Designing a nanobody against a Halococcus MarR family regulator

The nanobody covers a patch of helices and a neighboring strand and loop on a MarR family transcriptional regulator from Halococcus. This surface mixes exposed hydrophobic side chains, charged groups and accessible backbone. None of the binders here has been made or assayed, so all structures and effects on binding are computed predictions.

Target sequence: MSDVVELGVSLLANLDDDELDLATAIDRLETVTSDPHTTRTILDTAEKRGIIERADGRIRVRSGGFVRFERDVVTREGEFTCRRCGASITTGYFVQFDAGEHGPFGSSCIRKVIGRR

Starting nanobody: QVQLVESGGGSAQPGGSLRLSCAVSGSLSSIYSAGWFRQAPGKQRELVARIRSEGGTTNYADSVKGRFTISRDNGWNTVYLQSNSLKPEDSAVYYCNVILVNRPNSDFNDYWGQGTQVTVSS

Modelled complex:
């Protein structure tokens, strides 16, 4: 429970976005957990820690973190299912957070999850 | 305030079908999604199927893909799960769920029914 919550909070803390729709944030957190109760816990925890602020159906990201692809993303060859879109992929992209590794994703999906173009 | 009541559960033979229904009451203007989850004894509750308000996008657990279909009426007053080609491992209590996201105060609210038992004989 705390590992999944900490992973979700780490994702929010390291989004490239300054601000995004709450629905978009929930979509990204669904790559971490499919359980709505856990999603609520992640959001509440991140807000209590000052990582995000919620207003007007939006999230403002306050932590200042971000993912550096060359440092924070590793790739692995294999047979994977992308956690965002469900596609079969042979190269998996994994983001390395302090709370743990998050993935696998396809190359375009990892960018969408972290808010990178 | 949202209330959900599941129906349509029961017993089935392997290969059989059940149609689960979820009657949803309350204000649904801010609905984000509806879904079905299930929990077998001794296991964690797991997502079975979800349908989103925007775009009507559906997601399914790998274990039910191609066998189960989620749908809903236009007003979200009834959410369905058509469960075909049933297997003994589908036996569980099935819960319907709706999620509301209220824009002005950014409330994320999840609502759950009491559950309906599905039992597929082995």

At the start, the binder's CDR1 and CDR2 face target Asp27 and Glu30, while CDR3 reaches from target Pro36 and Arg40 to the loop at Gly57. Each variant changes binder residues and is compared with the reference, the best design so far.

What does Arg103Lys/Asn109Asp in CDR3 do? It ranks better and becomes the reference. Lys103 keeps the backbone hydrogen bond to target Gly57 and adds packing there, while Asp109, like asparagine, only grazes target Arg40. Binder Tyr32 also gains contacts with target Asp27 and Glu30. Neither change can be credited alone.

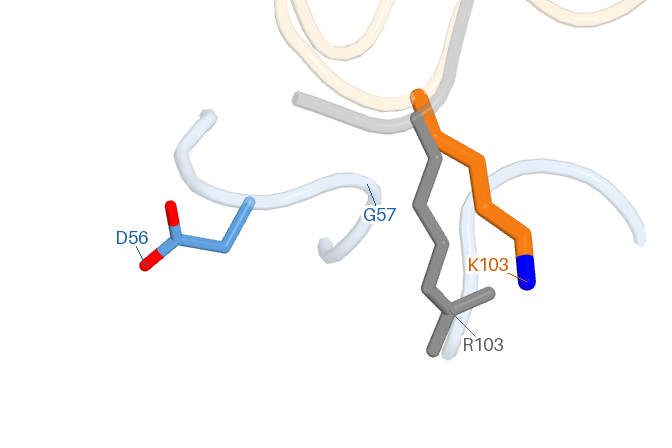
Arg103Lys beside target Asp56 and Gly57, with the old side chain gray, the new one orange and target residues blue. In every panel, a dashed line is a polar contact in that particular model; the description keeps to bonds found in a majority of the models.

How does Arg52Trp/Ile99Tyr/Ser106Tyr fare? Predicted affinity is far lower, and no reliable complex emerges. In the reference, Arg52 of CDR2 forms salt bridges with target Asp27 and Glu30, Ile99 rests on target Pro36, and Ser106 hydrogen bonds to the target backbone from Ala55 to Gly57. Lost charge pairing or crowding by the rings could be responsible.

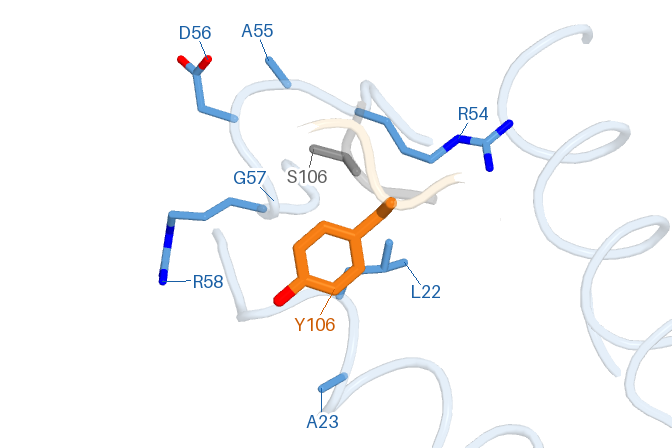
Ser106Tyr near target Leu22, Ala23 and Arg54 through Arg58.

What follows from Val101Met/Asp107Met in CDR3? This variant ranks worse. Met101 extends valine's contact with target Leu22 to Ala23 and Ile26, but Met107 gives up a salt bridge to target Arg54 for glancing contacts. The added packing may not repay the lost ion pair.

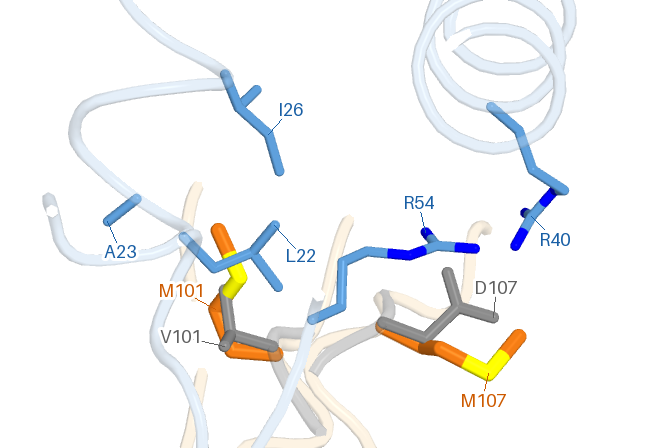
Val101Met/Asp107Met with target Leu22, Ala23, Ile26, Arg40 and Arg54.

Where does Tyr32Phe/Asp110Glu rank? About level with the reference, which stays. Without its hydroxyl, CDR1 residue 32 loses hydrogen bonds to target Asp27 and Glu30 but still lies against Ala23 and Ile26. In CDR3, Glu110 keeps the salt bridge to target Arg40 and adds a hydrogen bond to His37, perhaps compensating.

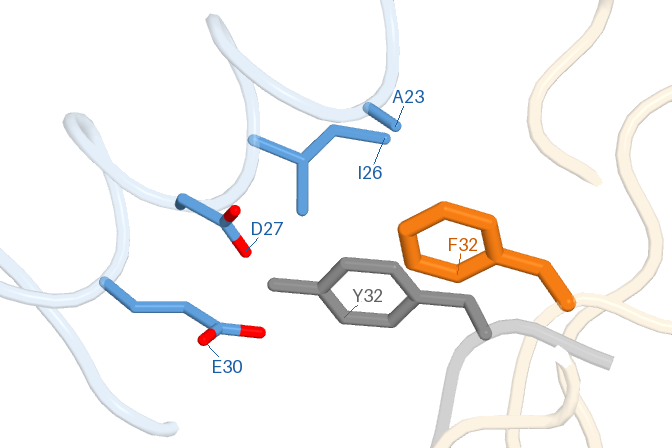
Tyr32Phe with target Ala23, Ile26, Asp27 and Glu30.

What is the effect of Phe108Leu/Asp109Thr in CDR3? Predicted affinity hardly moves, and the pair is not kept. Leu108 retains target Ile26, Arg40 and Leu43 as neighbors and trades Pro36 and Thr39 for Leu22, suggesting that this patch does not require a ring. Residue 109 remains peripheral.

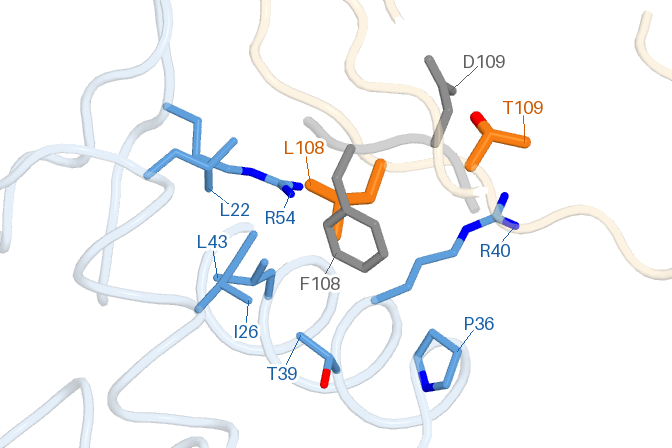
Phe108Leu/Asp109Thr among target Leu22, Ile26, Pro36, Thr39, Arg40 and Leu43.

What about Tyr32Trp alone? It ranks about the same, so tyrosine stays. The indole covers target Ala23, Ile26 and Asp27, and a hydrogen bond to the Ala23 backbone replaces those to Asp27 and Glu30, apparently an even exchange.

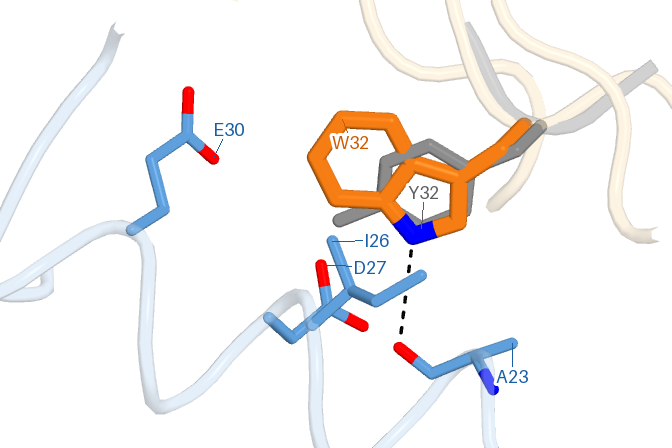
Tyr32Trp against target Ala23, Ile26, Asp27 and Glu30.

How does Asp107Ile/Phe108Gln compare? It ranks far worse, with its placement on the target uncertain. Isoleucine cannot make the salt bridge to target Arg54, and glutamine puts a polar amide where phenylalanine lay among target Ile26, Pro36 and Leu43. Either could be costly.

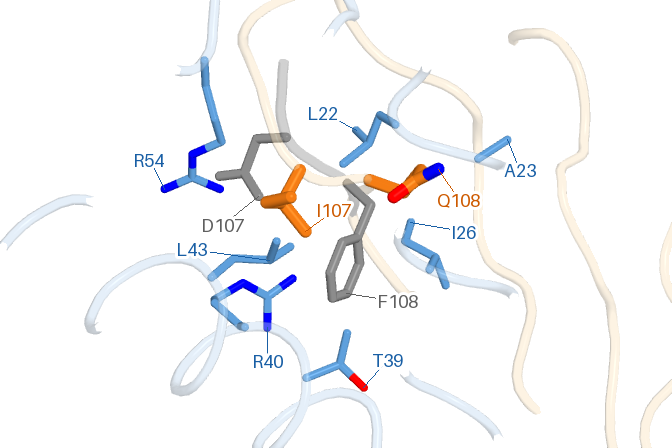
Asp107Ile/Phe108Gln laid onto the reference pose, near target Ile26, Arg40, Leu43 and Arg54.

Does Ile99Leu in CDR3 alter the ranking? Not appreciably, and the reference stands. Both isomers offer a hydrophobic surface of similar size to target Pro36.

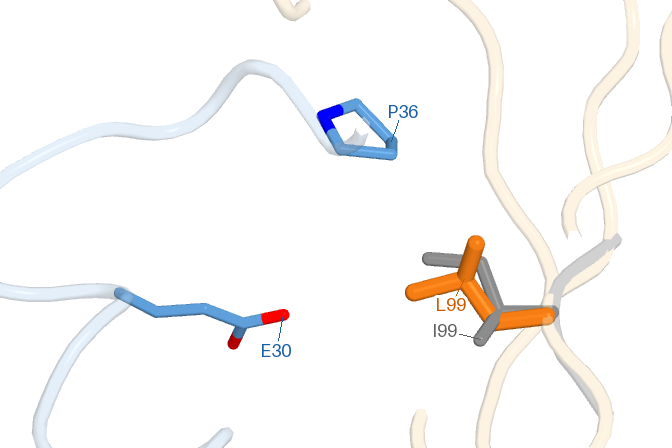
Ile99Leu with target Glu30 and Pro36.

What comes of Tyr32Phe/Lys103His/Phe108Ser? Predicted affinity is much lower, and there is no dependable pose to inspect. Phe32 was tolerated in an earlier pair, and residue 103 bonds to target Gly57 through its backbone. Suspicion therefore falls on small, polar Ser108, which is unlikely to fill the space by target Ile26 and Pro36, though it is not isolated.

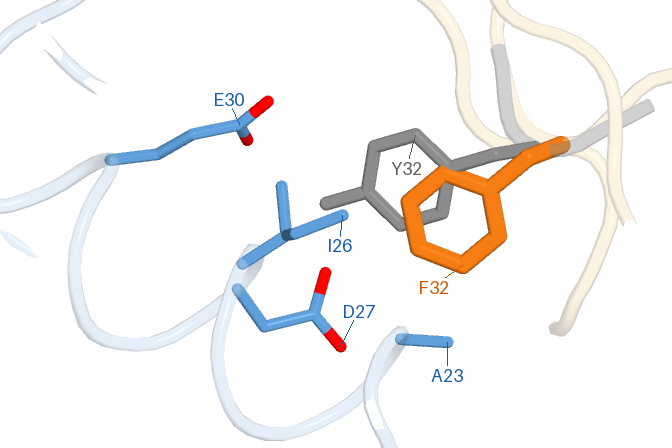
Tyr32Phe laid onto the reference pose, with target Ala23, Ile26, Asp27 and Glu30.

How does the design respond to Tyr32Thr/Lys103Gln/Asp107Glu? It ranks worse. Of tyrosine's partners, the short Thr32 reaches only target Ala23. Gln103 touches target Asp56 and Gly57 without the backbone bond, and Glu107 loses the salt bridge to target Arg54 despite keeping its charge. Any of these losses may contribute.

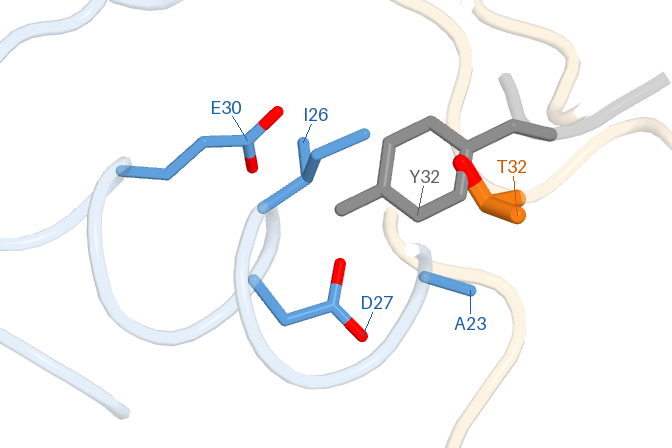
Tyr32Thr with target Ala23, Ile26, Asp27 and Glu30.

What happens with Ser29Thr/Ala34Val/Phe108Ile? Predicted affinity is higher, and all three changes carry forward. Ile108 keeps the packing against target Ile26, Pro36 and Thr39 and its backbone bond to Arg40, though it no longer reaches Leu43. CDR1 residues 29 and 34 make no lasting target contact before or after, but might shape the binder itself. The contacts do not reveal which change helps.

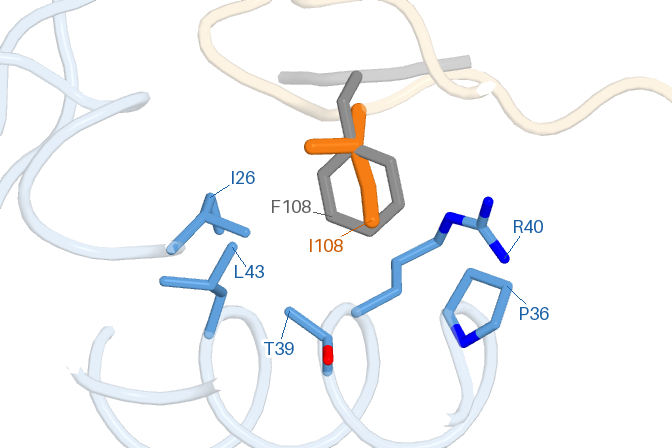
Phe108Ile among target Ile26, Pro36, Thr39, Arg40 and Leu43.

Where does Asp107Leu/Ile108Tyr/Asp110Gln land? It ranks far worse than the new reference and cannot be placed with confidence. The two aspartates had paired with target Arg54 and Arg40, respectively. Removing their charges probably hurts, and tyrosine may fit poorly in isoleucine's place by target Ile26.

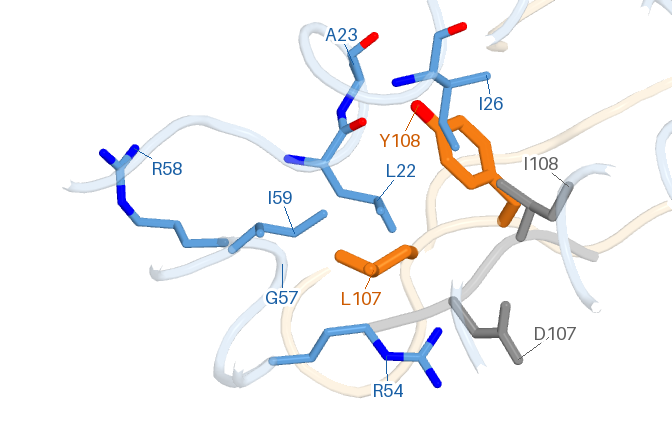
Asp107Leu/Ile108Tyr laid onto the reference pose, near target Leu22, Ile26 and Arg54.

What does Ile99Leu do in this reference? Here it ranks worse and is dropped. Leucine still meets target Pro36, while elsewhere some contacts form and others fade, including binder Ser106's backbone bond to target Arg54. The local contacts do not explain why a previously neutral change now carries a cost.

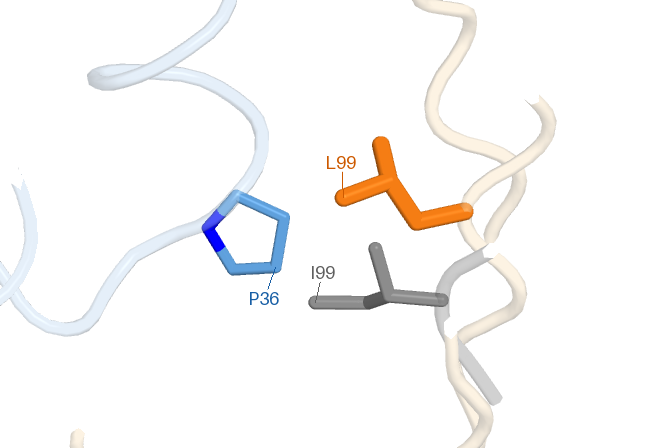
Ile99Leu beside target Pro36.

And what does Tyr32Trp do in this reference? It ranks better and is adopted. Like tyrosine, tryptophan covers target Ala23, Ile26, Asp27 and Glu30 and hydrogen bonds to the Asp27 side chain, while a bond to the target backbone moves from Asp27 to Ala23. The earlier Trp32 variant lacked the Asp27 bond and the Glu30 packing, which may explain the difference.

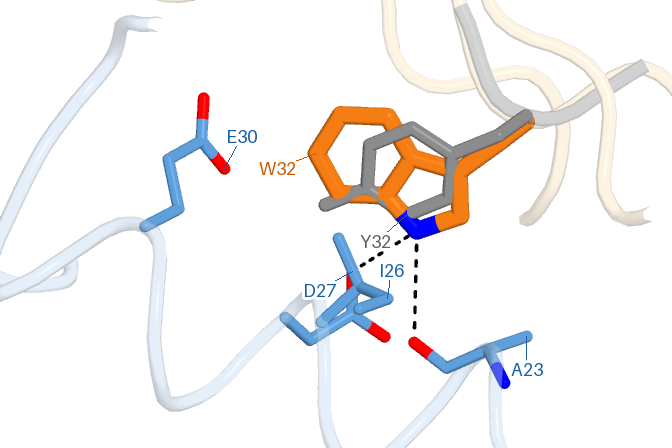
Tyr32Trp with target Ala23, Ile26, Asp27 and Glu30.

How does Arg52Tyr/Ser106Arg/Asp110Arg perform? Its predicted affinity is far lower, with no trustworthy binding geometry. Tyr52 cannot form the salt bridge to target Asp27, Arg106 brings bulk to serine's place by the target loop, and Arg110 would set a positive charge against target Arg40. Each is a plausible cause.

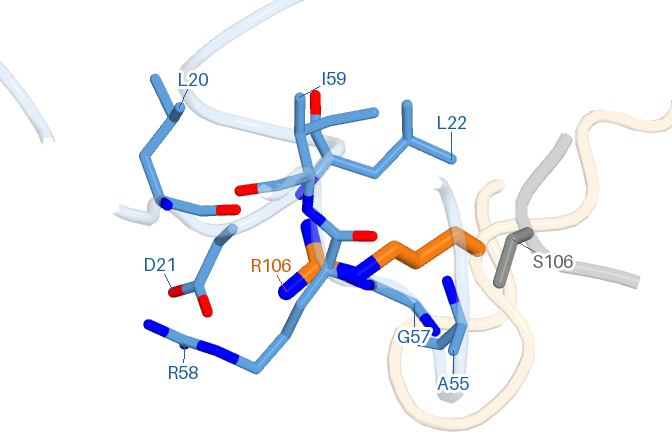
Ser106Arg laid onto the reference pose, near target Leu22, Ala55, Gly57 and Arg58.

What results from Lys103Tyr? The ranking is essentially unchanged, and lysine stays. Tyrosine preserves both the packing and the backbone bond with target Gly57, consistent with a contact that relies mostly on the main chain.

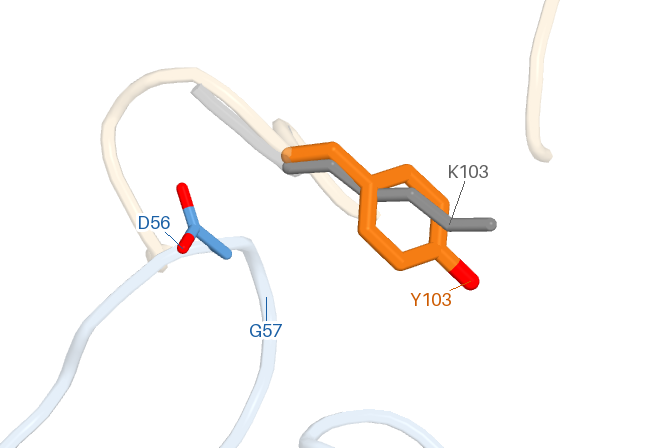
Lys103Tyr beside target Asp56 and Gly57.

How does Arg50Asn/Asn59Arg/Ser106Tyr rank? Far worse, and its bound position is unresolved. In the reference's CDR2, Arg50 pairs with target Glu30 and bonds to the Ser34 backbone, while Asn59 also hydrogen bonds to target Glu30. Disturbing this network, or forcing a ring into the site of binder Ser106, could account for the drop.

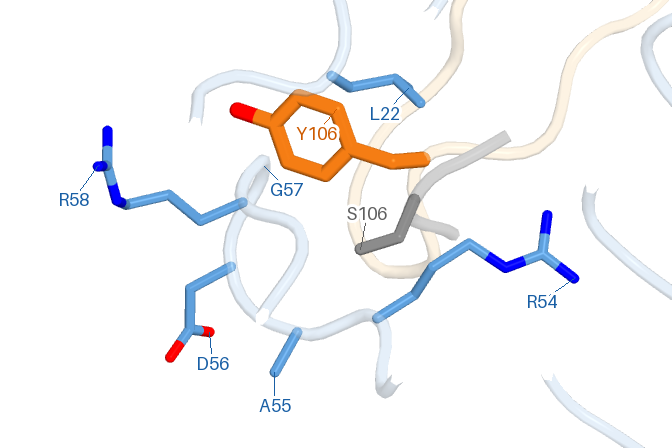
Ser106Tyr near target Leu22 and Arg54 through Arg58.

The best design overall carries Ser29Thr/Tyr32Trp/Ala34Val/Arg103Lys/Phe108Ile/Asn109Asp. It ranks far better than the start, and its interface is predicted with confidence.

Final nanobody: QVQLVESGGGSAQPGGSLRLSCAVSGSLTSIWSVGWFRQAPGKQRELVARIRSEGGTTNYADSVKGRFTISRDNGWNTVYLQSNSLKPEDSAVYYCNVILVNKPNSDIDDYWGQGTQVTVSS

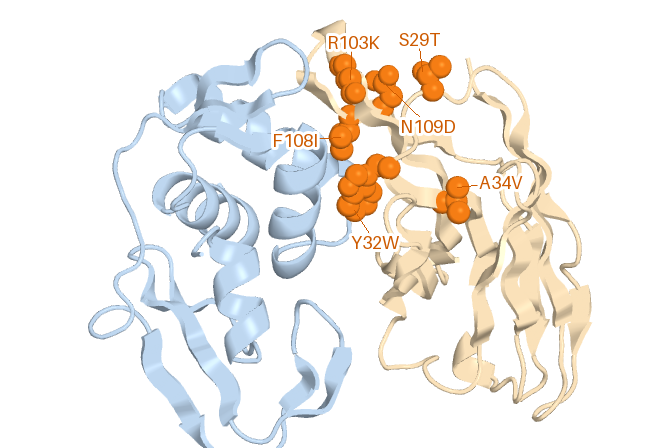
The final complex, with the target pale blue, the binder pale orange and side chains that differ from the start as orange spheres.

Against this target, the predictions favor hydrophobic packing bordered by matched charges. Binder position 32 suits a large aromatic over target Ala23 and Ile26, with tryptophan pulling ahead only once Thr29, Val34 and Ile108 are present. Position 108 suits isoleucine, leucine or phenylalanine beside target Ile26, and binder Ile99, with framework Phe37 and Trp112, surrounds target Pro36. Around these, the favored design keeps Arg50 and Arg52 opposite target Glu30 and Asp27, Asp107 and Asp110 opposite target Arg54 and Arg40, and a small Ser106 against the target loop's backbone. Position 103 accepts lysine or tyrosine about equally.

The predictions argue against polar side chains at 108, bulk at 106, and removing or reversing the paired charges. Those warnings come from variants with several changes, so the share of each position remains an inference.